Biochemist: This site is a long helical surface where leucines, isoleucines and methionines lie among charged side chains. How does a binder cover the greasy parts while keeping those charges paired or in water? The target is an Arc-like DNA binding domain-containing protein from Phyllobacteriaceae.

Its sequence is: MATPKQTDPQFKLRLPAALKDEIEEAARTNNRTMNAEIVDRLEKYEAAQNLIASVRPDMARLSNAIEERQREINRLYEERSTIFKAMNDQERSLQSLREAHRTLSIVAKSLGEMILSDGDRSEMTRILATGLLDVEVDTSSDASEEIPKPFWDEYKIPPDFDE

The starting minibinder, of 90 residues, is: SSRRRLRRLYAALIRLLAKAERVMERAARLRDRKAADFERAPDDDDDDDSDDDIRRLARAIAASLRALRRAPQQAIHVLQLMFVVIRSED

Structural biologist: The binder lays two helices along that surface. Nothing here has been assayed; all structures and effects on binding are a model's predictions.

Biochemist: What does L6Q do in the binder's first helix?

Structural biologist: Leu6 rests against the target's Ile115. The variant is predicted to bind far more weakly, with no reliable placement on the target. A polar amide is probably a poor partner for isoleucine.

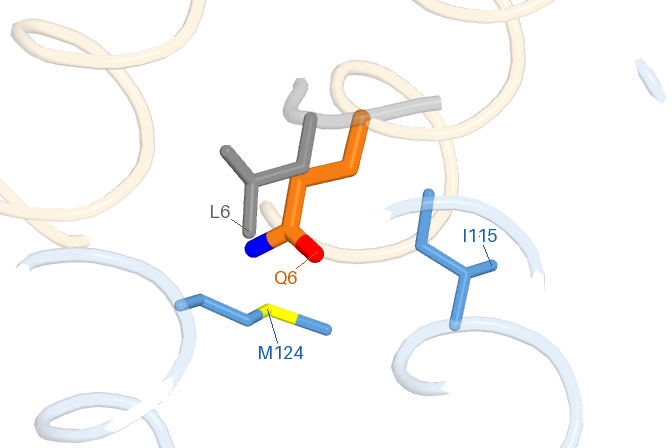
L6Q beside target Ile115 and Met124, with the old side chain gray, the new one orange and target residues blue. In every panel, a dashed line is a polar contact in that particular model; the text goes by what most predictions agree on, which may be fewer bonds.

Biochemist: And Y10F/Q74T?

Structural biologist: Tyr10 covers target Ala108, Leu111, Gly112 and Ile115 and hydrogen-bonds to the Ala108 backbone, while Gln74, in the second helix, meets target Phe151. The pair is predicted to bind more weakly, and its pose is uncertain. Losing the tyrosine hydroxyl may matter, but either mutation could be responsible.

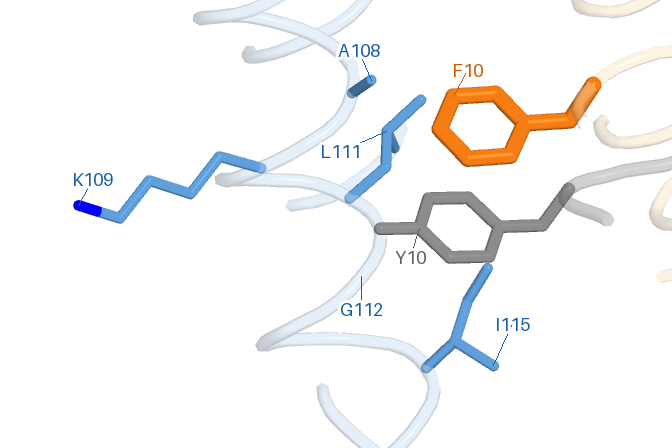
Y10F overlaid on the earlier pose, near target Ala108, Leu111, Gly112 and Ile115.

Biochemist: What about K19I?

Structural biologist: Lys19, in the first helix, only grazes target Ile157. Predicted binding is much weaker, and no clear pose emerges. So faint a contact doesn't explain the loss.

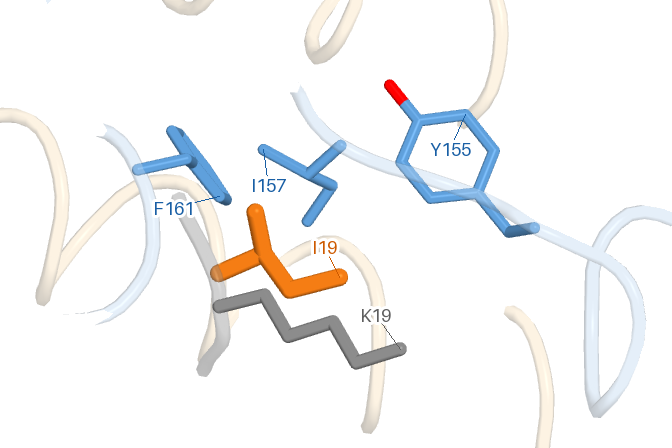
K19I superimposed on the earlier pose, with target Tyr155, Ile157 and Phe161.

Biochemist: How does D45I/A60E fare?

Structural biologist: Neither Asp45 in the binder's loop nor Ala60 in its second helix keeps steady contact with the target. The variant is predicted to bind far more weakly and cannot be placed with confidence. The contacts offer no reason, though the binder's own fold might be affected.

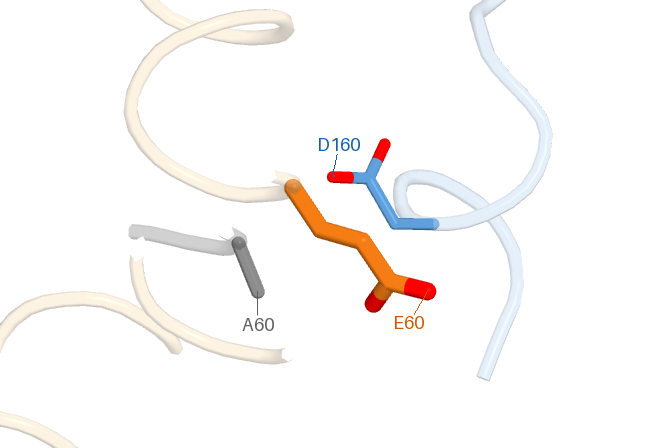
A60E laid onto the earlier pose, with target Asp160.

Biochemist: What happens with Y10M?

Structural biologist: This replaces the tyrosine lying across the target from Ala108 to Ile115, and the variant is predicted to bind more weakly. Its contacts are unresolved. Methionine and the earlier phenylalanine both lack the hydroxyl, which fits a useful hydrogen bond, although methionine also gives up the ring.

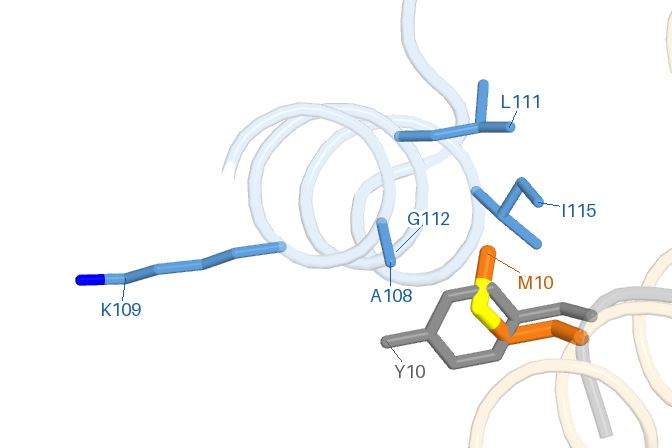
Y10M among target Ala108, Lys109, Leu111, Gly112 and Ile115.

Biochemist: And L13M, a turn along the helix?

Structural biologist: Leu13 sits against target Ala108. Modelled binding is far weaker, without a dependable pose. Both side chains are hydrophobic, so leucine's branched shape may be what counts.

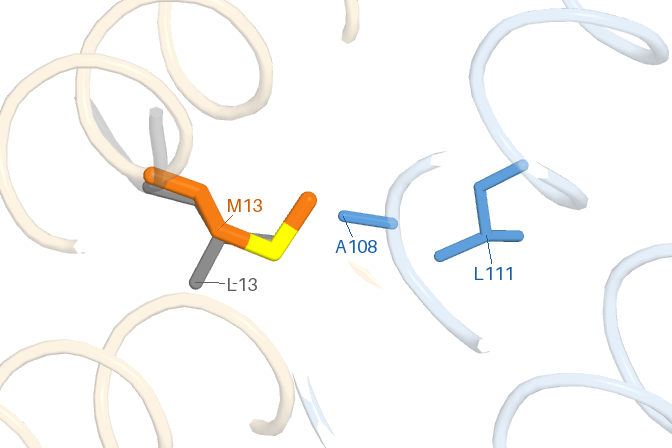
L13M next to target Ala108 and Leu111.

Biochemist: What does P72A do in the second helix?

Structural biologist: Pro72 touches target Leu97, Ala100 and Val137. Predicted binding is about the same, so proline stays. The pose shifts, leaving alanine just brushing target Leu104 and Val137. Binder Gln80 and Met82 gain packing on target Leu132 and Leu128, while binder Met24, Leu65 and Ala75 lose some. These changes plausibly cancel.

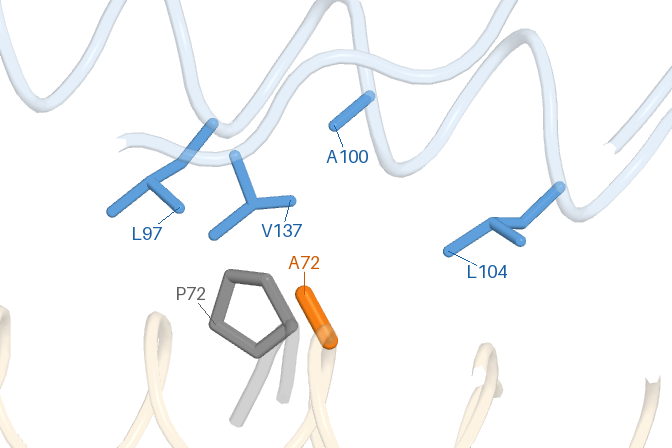
P72A with target Leu97, Ala100, Leu104 and Val137.

Biochemist: How about M24S?

Structural biologist: Met24, in the first helix, nestles among target Leu94, Leu97, Arg98 and His101. With serine, the design is predicted to bind far more weakly and has no settled pose. A small polar group probably cannot cover that broad patch.

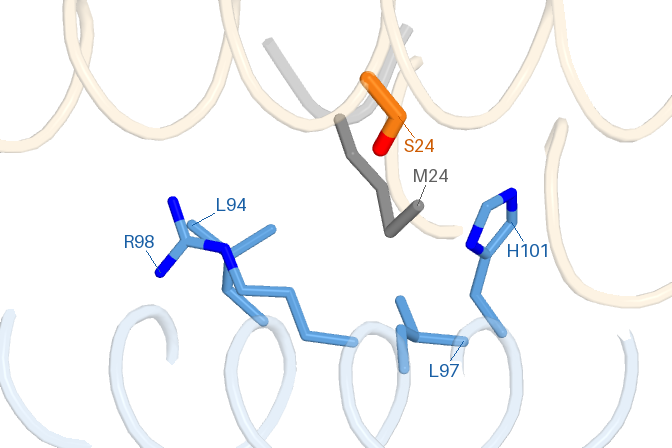
M24S overlaid on the earlier pose, facing target Leu94, Leu97, Arg98 and His101.

Biochemist: And L16K on the same helix?

Structural biologist: Leu16 leans on target Phe151. The model predicts much weaker binding and leaves the arrangement uncertain. Lysine may put a charge where nonpolar packing is preferred.

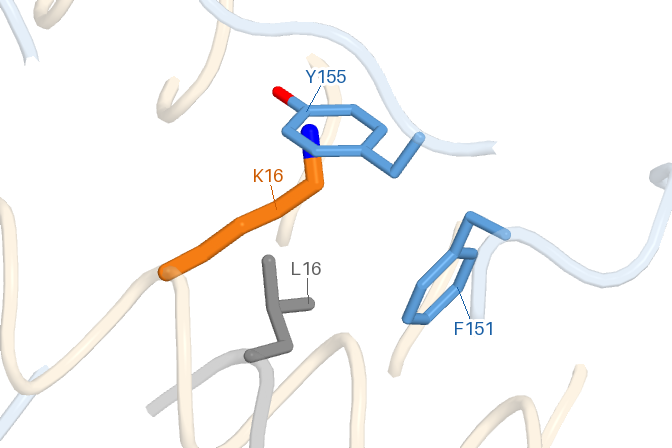
L16K superimposed on the earlier pose, near target Phe151 and Tyr155.

Biochemist: What comes of R7I?

Structural biologist: Arg7, early in the first helix, forms a salt bridge with target Asp118. The variant is predicted to bind far more weakly, and its contacts cannot be assigned. Isoleucine cannot pair with a carboxylate, which may explain the loss.

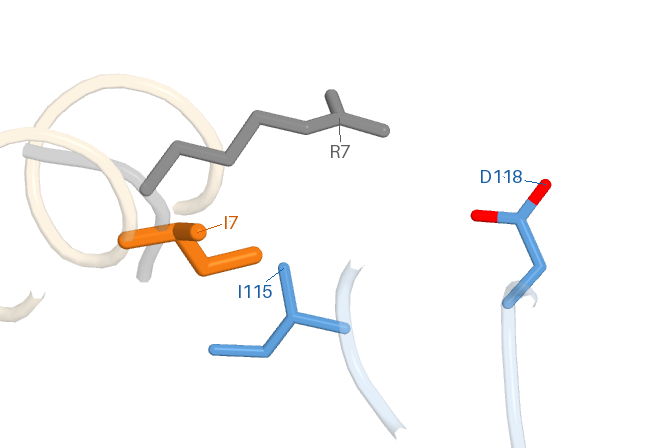
R7I laid onto the earlier pose, beside target Ile115 and Asp118.

Biochemist: What about A20V/E89K?

Structural biologist: Ala20 in the first helix skims target His101, and Glu89 in the binder's tail skims target Arg121. Predicted binding is far weaker, with no trustworthy pose. Valine might crowd the interface, or lysine might repel the arginine; the two effects aren't separated.

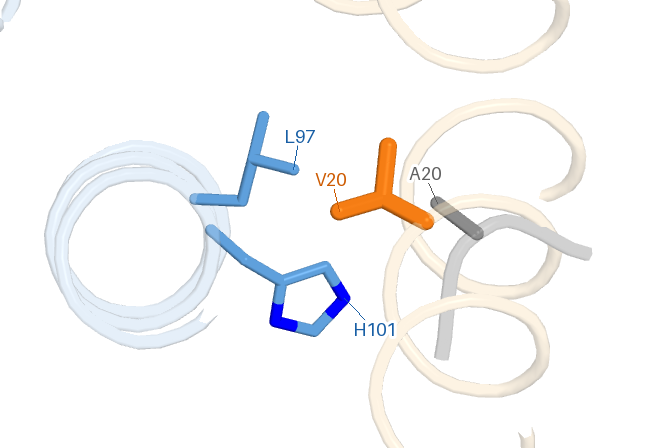
A20V overlaid on the earlier pose, with target Leu97 and His101.

Biochemist: And E21Y?

Structural biologist: Glu21, in the first helix, lies against target His101. This variant is predicted to bind much more weakly, and its position is unclear. The ring may be too bulky, or the lost charge may matter. The starting sequence remains the best design so far.

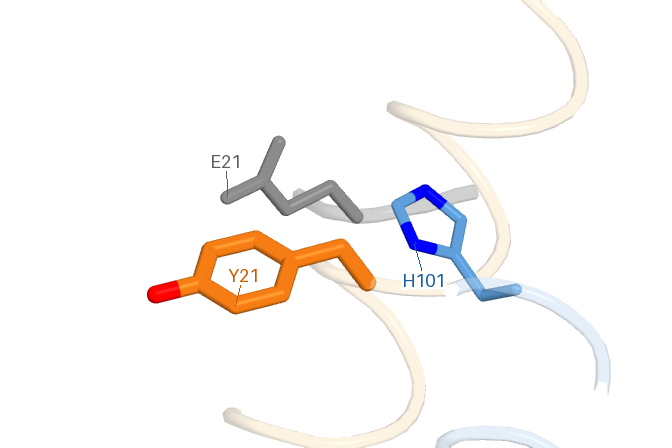
E21Y superimposed on the earlier pose, beside target His101.

Biochemist: What does A58Q do?

Structural biologist: Ala58, in the second helix, scarcely reaches target Gln90. The variant is predicted to bind more tightly and becomes the best design so far. Gln58 packs against target Ile83, and the pose shifts. Binder Ala20 now meets target Leu97, and binder Ile61 moves from target Gln90 to Ala86. In exchange, binder Leu16 and Leu65 lose target Phe151 and Ser93, and binder Arg31 comes near the like charge of target Arg98. The longer side chain seems to favor a better overall seating.

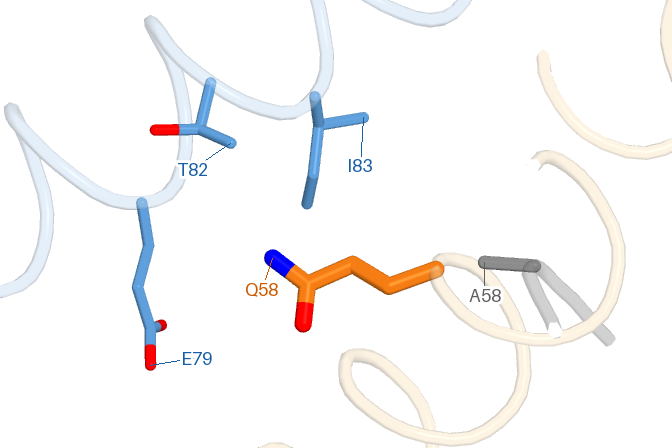
A58Q with target Glu79, Thr82 and Ile83.

Biochemist: With Gln58 carried forward, what about F83M/I86V?

Structural biologist: Near the end of the second helix, Phe83 contacts target Thr125 and Leu128. Ile86 touches target Met124, and its backbone hydrogen-bonds to target Arg121. The pair is predicted to bind more tightly, so both mutations are kept.

Met83 retains the phenylalanine's partners and adds target Ala129, while Val86 packs against Arg121 and Met124 without the hydrogen bond. Elsewhere, binder Arg69 hydrogen-bonds to target Ser93, binder Ile76 meets target Leu132, and binder Pro72 trades target Val137 for Thr139. A flexible side chain beside a smaller one may let the helix settle more snugly, but neither can be credited alone.

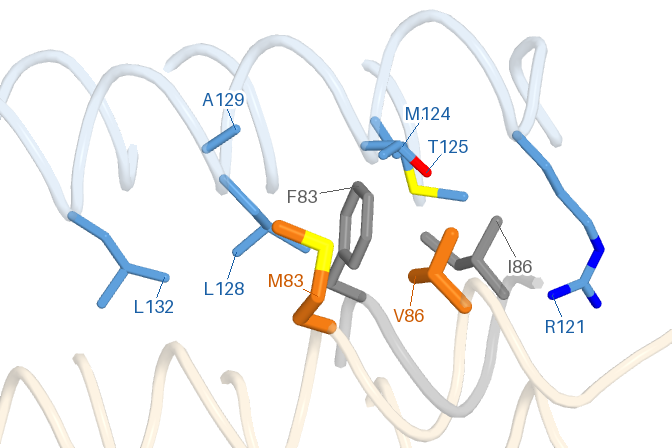
F83M/I86V among target Arg121, Met124, Thr125, Leu128, Ala129 and Leu132.

Biochemist: And R3Q on that background?

Structural biologist: Arg3, at the start of the first helix, makes a salt bridge with target Asp118. Predicted binding is essentially unchanged, and arginine stays. Gln3 hydrogen-bonds to the backbone of target Ile115, which may make up for the lost ion pair.

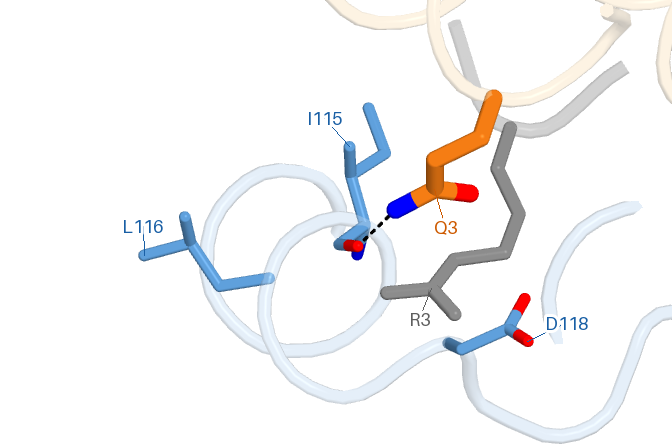
R3Q with the old binder laid onto the new pose, near target Ile115, Leu116 and Asp118.

Biochemist: Which design is best overall?

Structural biologist: The one carrying A58Q/F83M/I86V. It is predicted to bind far more tightly than the start, and its interface is modelled with confidence.

Its sequence is: SSRRRLRRLYAALIRLLAKAERVMERAARLRDRKAADFERAPDDDDDDDSDDDIRRLQRAIAASLRALRRAPQQAIHVLQLMMVVVRSED

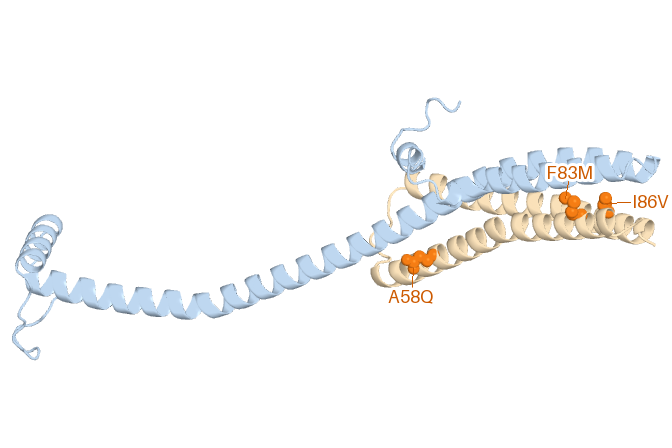
The whole final complex, with the target pale blue, the binder pale orange and the side chains of A58Q/F83M/I86V as orange spheres.

Biochemist: So what does this target want from a binder?

Structural biologist: The predictions favor a long, closely fitted hydrophobic face. On the binder's first helix, that means tyrosine at 10 for packing and a hydrogen bond, leucines at 13 and 17, and methionine at 24 over target Leu94 and Leu97. On the second, binder Leu68, Ile76, Leu79 and Met82 extend the face, though none was varied. Methionine at 83 and valine at 86 are favored together. So is glutamine at 58, although its contact with target Ile83 does not persist in the final model.

Polar groups supplement the packing, with binder Arg3 and Arg31 pairing with target Asp118 and Glu91. Position 3 also accepts glutamine, and the starting design accepts alanine at 72.

Judging from that starting design, avoid making binder Leu6, Leu16 or Met24 polar, swapping Tyr10 or Leu13 for methionine, or trading the charges at 7, 19 and 21 for greasy or aromatic groups. Added hydrophobicity alone is not enough: the predictions favor side chains whose shape and polarity suit their own patch of the target.